Substitutions in a minibinder against the XerC core-binding domain

The starting design is a 90-residue helical minibinder that lays its third and fourth helices against the core-binding domain of the tyrosine recombinase XerC from Neisseria meningitidis serogroup B. None of these binders has been made or assayed; all structures and binding effects are predictions.

Target sequence: MGLDGLAAYLDAYLENIVREGKSEHTVAAYRRDLQELLALLEEMPSANPSNCTRGDFVQALRRLSGRGLGERTLARKLSSWRQYCVWLV

Starting design: PSLSEILEKIFNEAVSEIKAGGDPEEIAEKLREIAEKAANFIDSPALKELAKFVNEIADAIKKGKKISSAALIYLKAAFYLVFEHIEERE

Computed backbone of the complex, before any changes:
Amino acid sequence: MGLDGLAAYLDAYLENIVREGKSEHTVAAYRRDLQELLALLEEMPSANPSNCTRGDFVQALRRLSGRGLGERTLARKLSSWRQYCVWLV
Amino acid sequence: PSLSEILEKIFNEAVSEIKAGGDPEEIAEKLREIAEKAANFIDSPALKELAKFVNEIADAIKKGKKISSAALIYLKAAFYLVFEHIEERE
């Protein structure tokens, strides 16, 4: 599955959590966190993210985090990614 | 070896088996080991969230779910986002 397919699933997921009654603020926060990762993947050296090395992947993620993301911010991003990933399973 | 080295080795093995369609029980066992080691390292909301993440994936795999390429991308992202955090604390 390419990045276009991943973006299409994201819209479906966000629509689903709206139907589940998540607040507008919560949906916007989830969208931001999930789209941040998609944008970084588009900038990676490899056209296919599954082929990128550990180093390339970590370097891209550091740009997302900047220097010193707090524990709470990390946990929030992970929670958003986890819920989407579990939904995709 | 350091905790980060141990976790990366187990994680790489689990990812490889997921891609190859390996034994679901073995894959789930590796993911649960990651969760256990991460949660027991330090008191950290991020490490607790990572542990929850890999445990939920392990549960899905044991139920016969296949991990899509999309899901695998987010699992890898979660692992490596926290990986730097683990290395910093070591």

Residues belong to the binder unless marked as the target's. F53, Y74, A77 and L81 cover a nonpolar surface that includes target L37, F57, W81 and C85. Around it, E49 and E56 form salt bridges with target R82, E8 with target R54, and E84 with target R62. Each variant is built on and compared with the parent, the best design up to that point.

1. Given A46H+K52D+I73F, the variant is expected to fall far short of the parent in binding. In the parent, A46 lies against target L74, K52 beside target R82, and I73 against target L41 and P49. The variant cannot be placed reliably on the target, so contacts do not explain the loss.

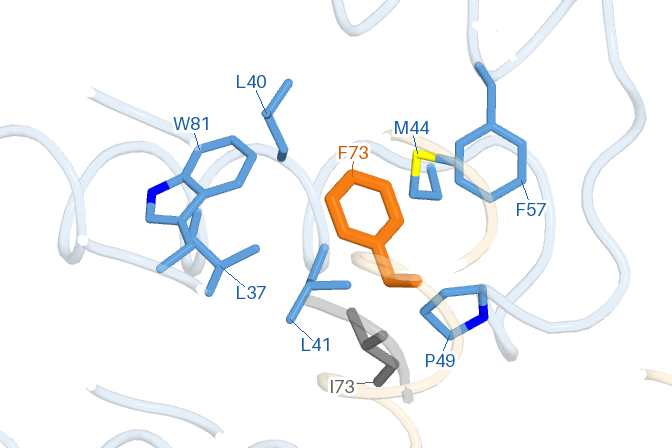
I73F near target L41, P49 and F57, with the old side chain gray, the new one orange and target residues blue. Throughout, dashed lines are the polar contacts of just the one model drawn; a bond that most other predictions lack is treated as absent in the text.

2. With E56W, predicted binding stays about level, and the parent is kept. Tryptophan gives up the salt bridge to target R82 and rests on target V86 and V89. Added nonpolar contact may offset the lost charge pair.

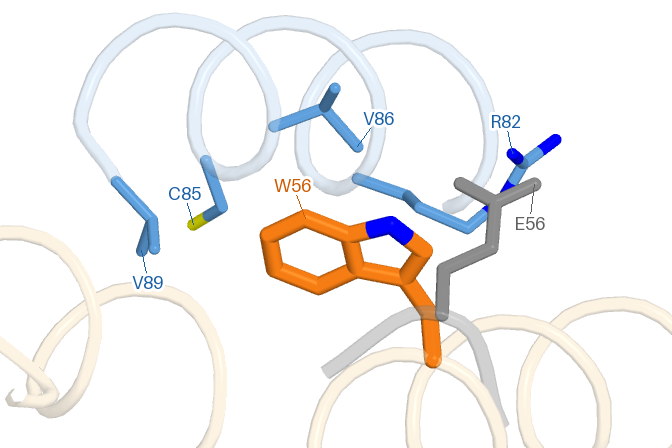
E56W with target R82, V86 and V89.

3. Variant E49A+E84K+R89K has far lower predicted affinity than the parent. The original residues form salt bridges with target R82, R62 and E71, respectively, and no dependable pose emerges for the variant. Removing acids that face arginines is a plausible cause, although no substitution is isolated.

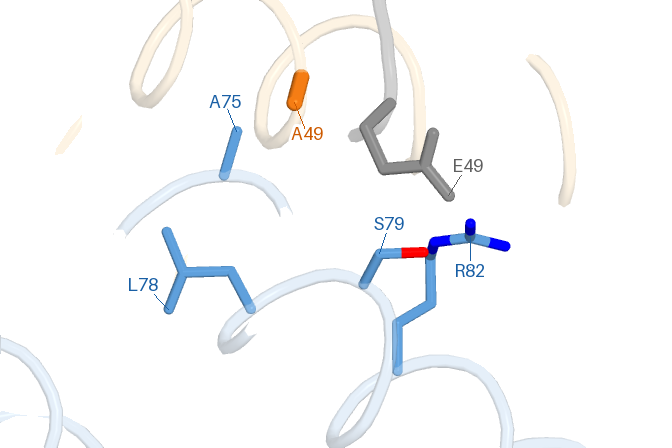
E49A with target L78, S79 and R82.

4. Given F53N, the variant is expected to bind less well than the parent. Phenylalanine contacts target W81, R82 and C85, whereas the small, polar asparagine keeps only the arginine. A46 also loses its contacts with target E71 and L74. This site appears to need a large nonpolar side chain.

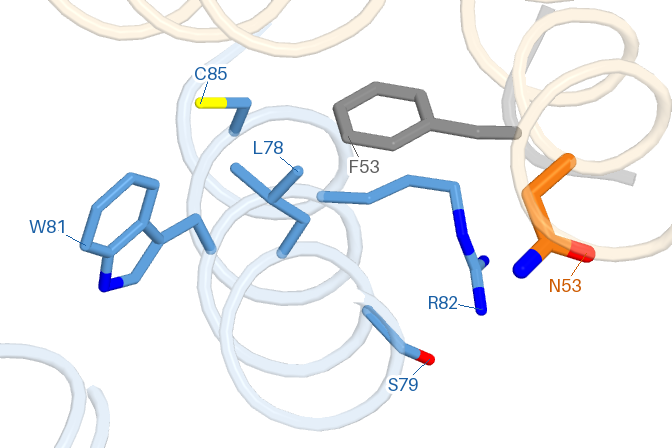
F53N with target W81, R82 and C85.

5. With E8K+F53Y+A71F, predicted binding drops sharply. The substitutions reverse a charge paired with target R54, add a hydroxyl to the ring beside target W81, and enlarge a residue that only grazes target C85, L88 and V89. The resulting pose is uncertain, and any of them could be responsible.

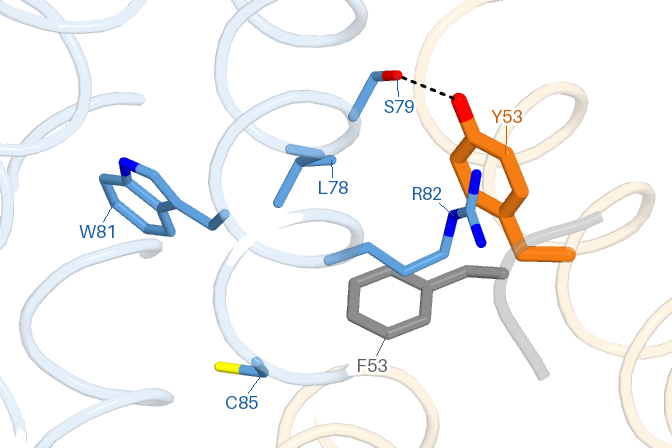
F53Y with target L78, W81 and C85.

6. Variant F53R has far lower predicted affinity than the parent. No reliable complex is obtained. Arginine probably suits this site poorly because it replaces the ring against target W81 and C85 with a positive charge next to target R82.

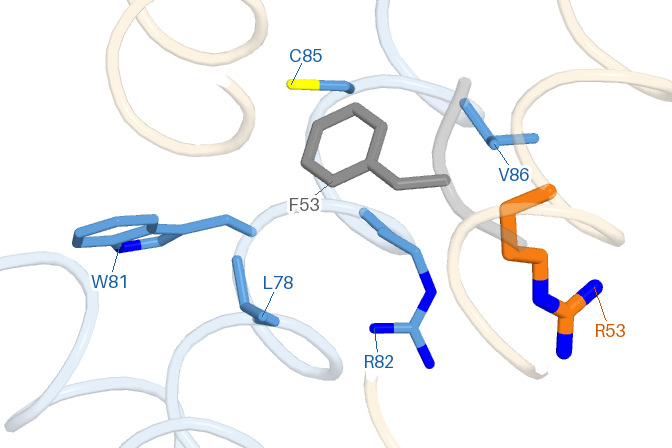
F53R with target W81, R82 and C85.

7. Given S68K+Y74F+A78V, the variant is expected to roughly equal the parent in binding and is not carried forward. K68 reaches target M1, and V78 closes onto target L78. F74 keeps the tyrosine's neighbors and adds target L41 and L88. These extra contacts bring no evident net benefit.

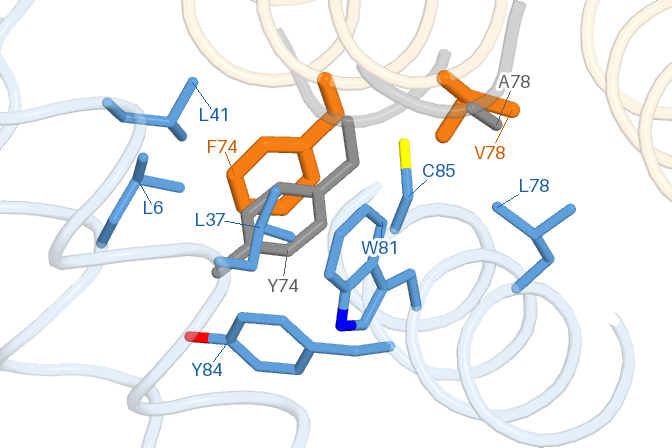
Y74F+A78V with target L6, L37, L78 and Y84.

8. With E8L+I73Q+K76Y, predicted binding goes down. The binder shifts, and L8 has no stable contact to replace the salt bridge to target R54. Position 73 moves from target L41 and P49 to target R54 and F57, while position 76 trades target F57 for target R54. Lost charge pairing and lost hydrophobic packing may both contribute.

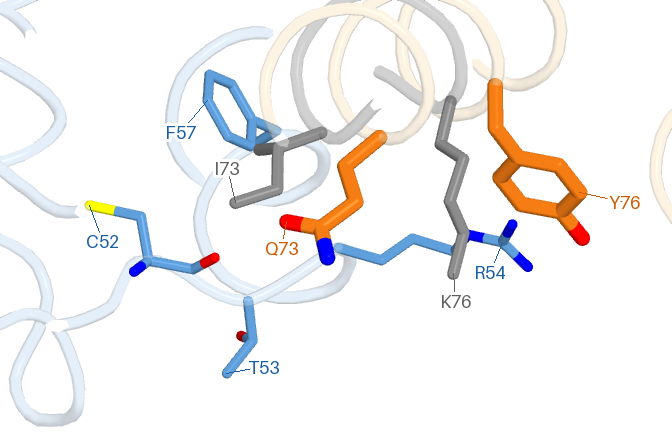
I73Q+K76Y near target R54 and F57, with the old binder overlaid on the new pose.

9. Variant A46R has higher predicted affinity and becomes the parent. Alanine contacts target L74 and hydrogen-bonds to target E71 through its backbone. Arginine forms a salt bridge with that glutamate and lies along target L74 and L78. Its reach, its charge or both seem to outweigh the loss of the S44 and P45 contacts with target E71.

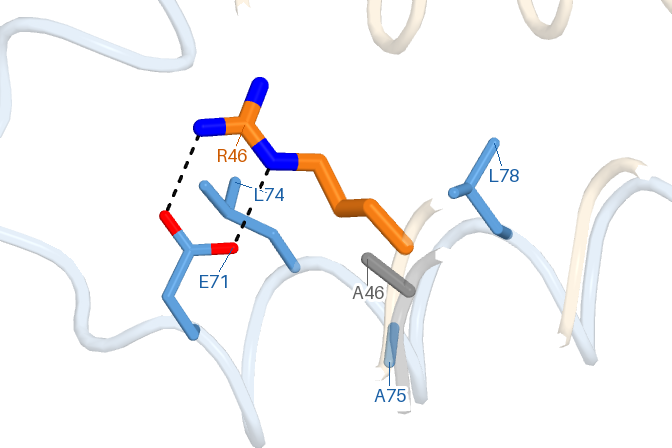
A46R with target E71, L74 and L78.

10. Given E8Q+R46E+E49W, the variant is expected to bind far more weakly than the parent. Q8 keeps a hydrogen bond to target R54, and W49 still touches target R82, but neither can form a salt bridge. E46 leaves the target leucines and sets a like charge near target E71. The combined loss of charge complementarity is a likely cause.

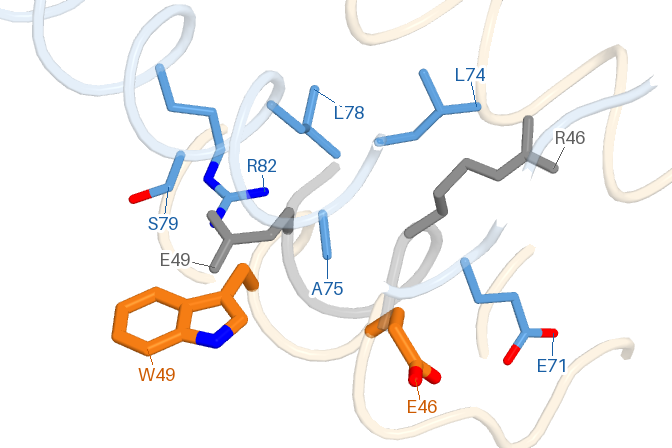
R46E+E49W with target E71, L78 and R82.

11. With E49D+E56K+Y80E, predicted binding falls steeply. One acid facing target R82 is shortened, the other becomes a base, and the ring against target R54 and F57 is removed. Each change could be costly, but the modelled complex is too uncertain to show what replaces those contacts.

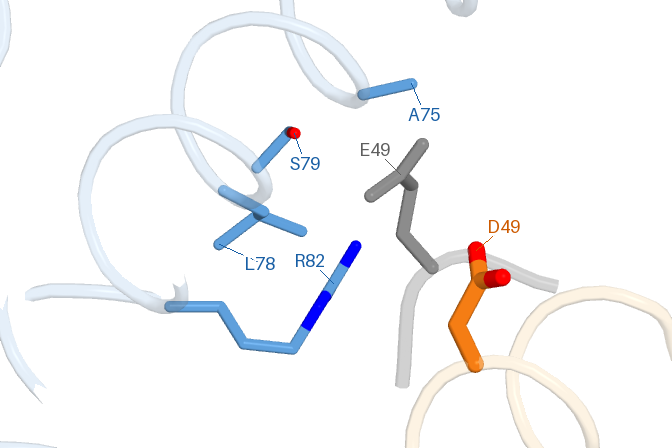
E49D with target A75, S79 and R82.

12. Variant P45E+Y74F+A77S has lower predicted affinity than the parent. Position 45 remains peripheral. F74 lacks the hydroxyl that, in this parent, hydrogen-bonds to the backbone of target L34. S77 loses contact with target F57 and brings a polar group against target L37 and W81. Either of these two changes could account for the decline.

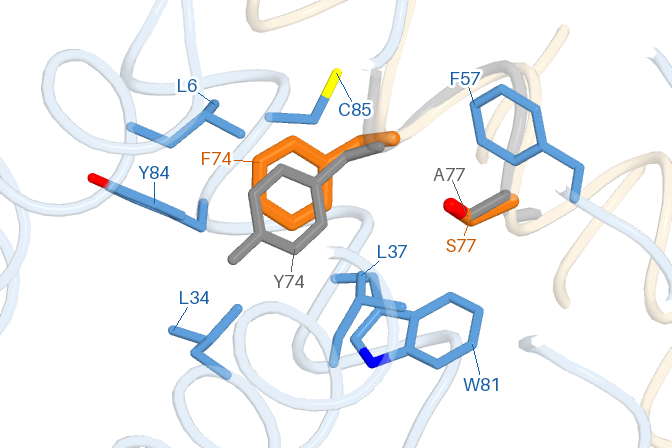
Y74F+A77S with target L34, L37, F57 and W81.

13. Given E56D+Y74F+K76N, binding is expected to fall far below the parent's. D56 retains the salt bridge to target R82, but the binder moves. Position 74 loses target L6, L34, L37 and Y84, position 76 leaves target F57, and F53 separates from target W81. The disturbed central packing probably matters, though its trigger is unclear.

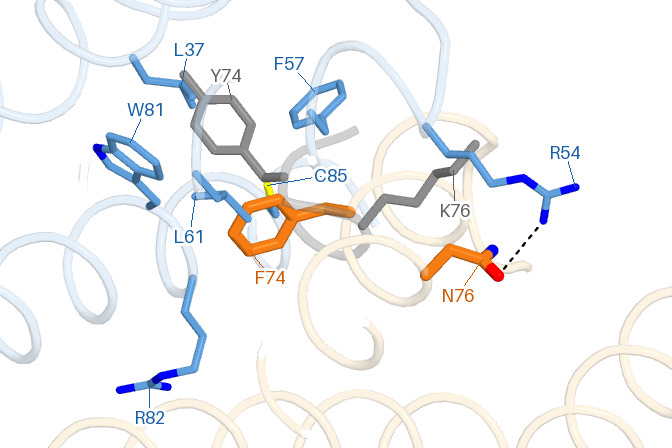
Y74F+K76N with target R54, F57, W81 and C85.

14. With R46L+E56D+Y74L, predicted binding rises greatly, and all three substitutions pass into the new parent. L46 stays against target L74 without the salt bridge to target E71, which S44 and P45 contact again. D56 still pairs with target R82, and binder L74 covers a smaller patch at target L6, Y84 and C85. The gain cannot be assigned to one substitution, but position 46 evidently needs no positive charge.

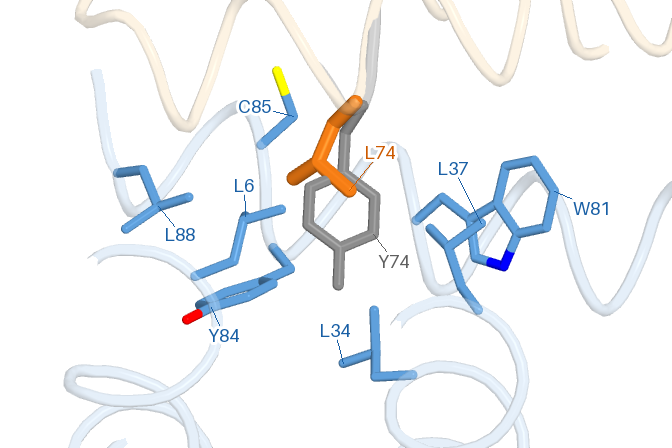
Y74L with target L6, Y84 and C85.

15. Variant K66H+I73V+E87F has lower predicted affinity than the parent. Positions 66 and 87 make little contact before or after. V73 keeps target L6, P49 and S50 and exchanges target G2 for target F57. H85 loses its hydrogen bond to target E71, but the contacts offer no clear explanation.

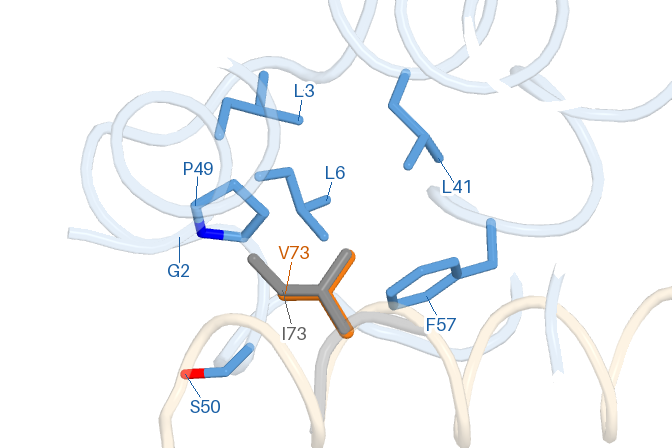
I73V with target L6, P49, S50 and F57.

16. Given F53Q+A77F+F83Y, the variant is expected to bind far less well than the parent. Q53 loses target L78, W81 and C85, while Y83 stays on target R54. F77 reaches further than alanine, to target L37, L41 and L61 among others. The lost ring at position 53 is a likely cause, as with F53N, although crowding by F77 cannot be excluded.

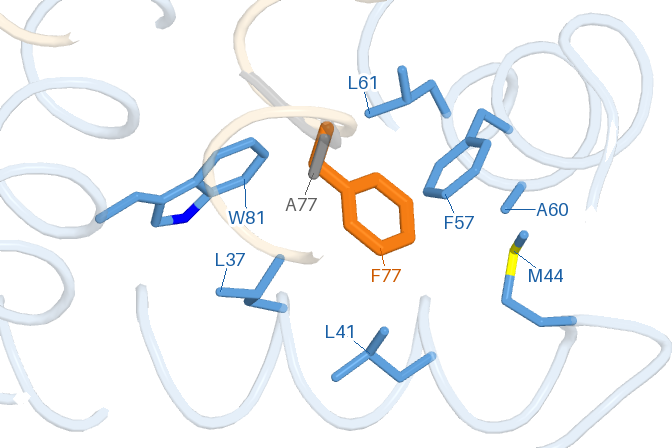
A77F with target L37, L41, F57 and W81.

17. With K76Q, predicted binding is essentially unchanged, and the parent stands. Glutamine remains against target F57 but drops the lysine's hydrogen bonds to the backbone of target S50 and C52. Those bonds appear to contribute little.

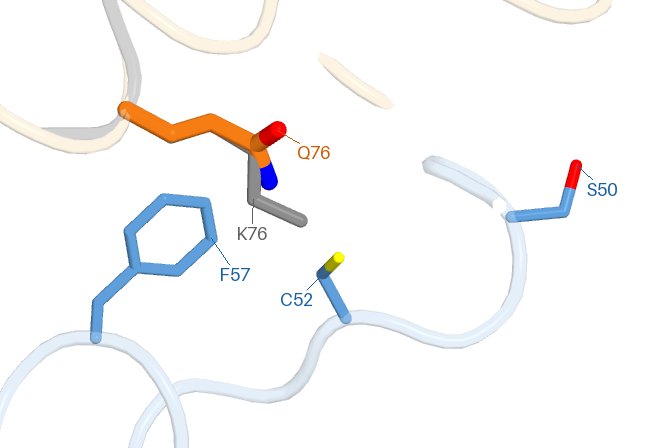
K76Q with target S50, C52 and F57.

18. Variant D56E+A70H+L74Y has higher predicted affinity than the parent and replaces it. E56 maintains the salt bridge to target R82. Where alanine meets only target L6, H70 also contacts target M1, Y9 and L88 and hydrogen-bonds to target Y84. The restored Y74 regains target L34, L37 and W81. Fuller coverage of this patch may explain the gain, though the individual effects are not separated.

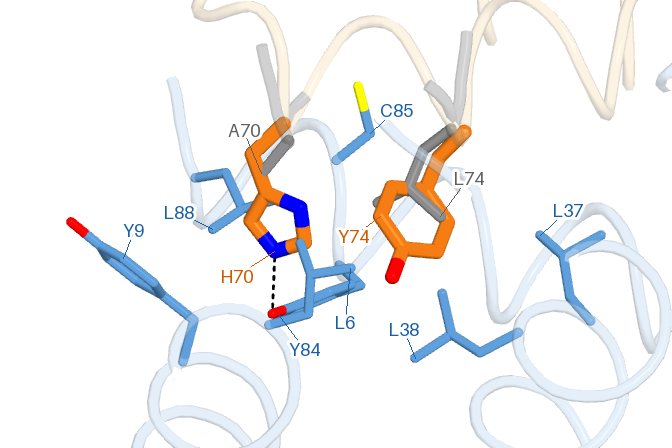
A70H+L74Y with target L6, Y9, Y84 and L88.

Variant 18 is the best design overall, with a confidently modelled interface and far stronger predicted binding than the start. Because positions 56 and 74 return to their original residues, its net change is A46L+A70H.

Final design: PSLSEILEKIFNEAVSEIKAGGDPEEIAEKLREIAEKAANFIDSPLLKELAKFVNEIADAIKKGKKISSHALIYLKAAFYLVFEHIEERE

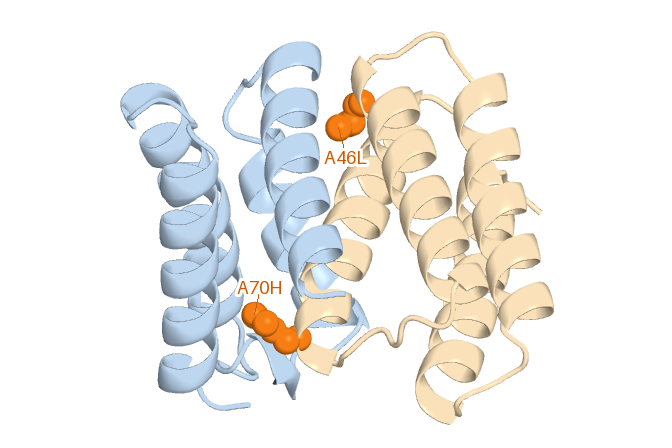
The final complex, with the target pale blue, the binder pale orange and the side chains changed by A46L+A70H as orange spheres.

For this target, the predictions favor a nonpolar center bordered by acids. F53 has the clearest support, placing a phenyl ring against target W81 and C85, and Y74, A77, Y80 and L81 complete that surface. Larger side chains than alanine are favored at its ends: leucine at position 46 against target L74 and L78, together with histidine at position 70 against target Y9, Y84 and L88. Glutamates at positions 8, 49 and 84 complement target R54, R82 and R62, although their support comes only from combined substitutions. Position 56 tolerates tryptophan, and position 76 tolerates glutamine. The predictions argue most directly against polar or charged replacements for F53 and, more tentatively, against an acid facing target E71, added positive charge facing the target arginines, and polar side chains at positions 73 and 77.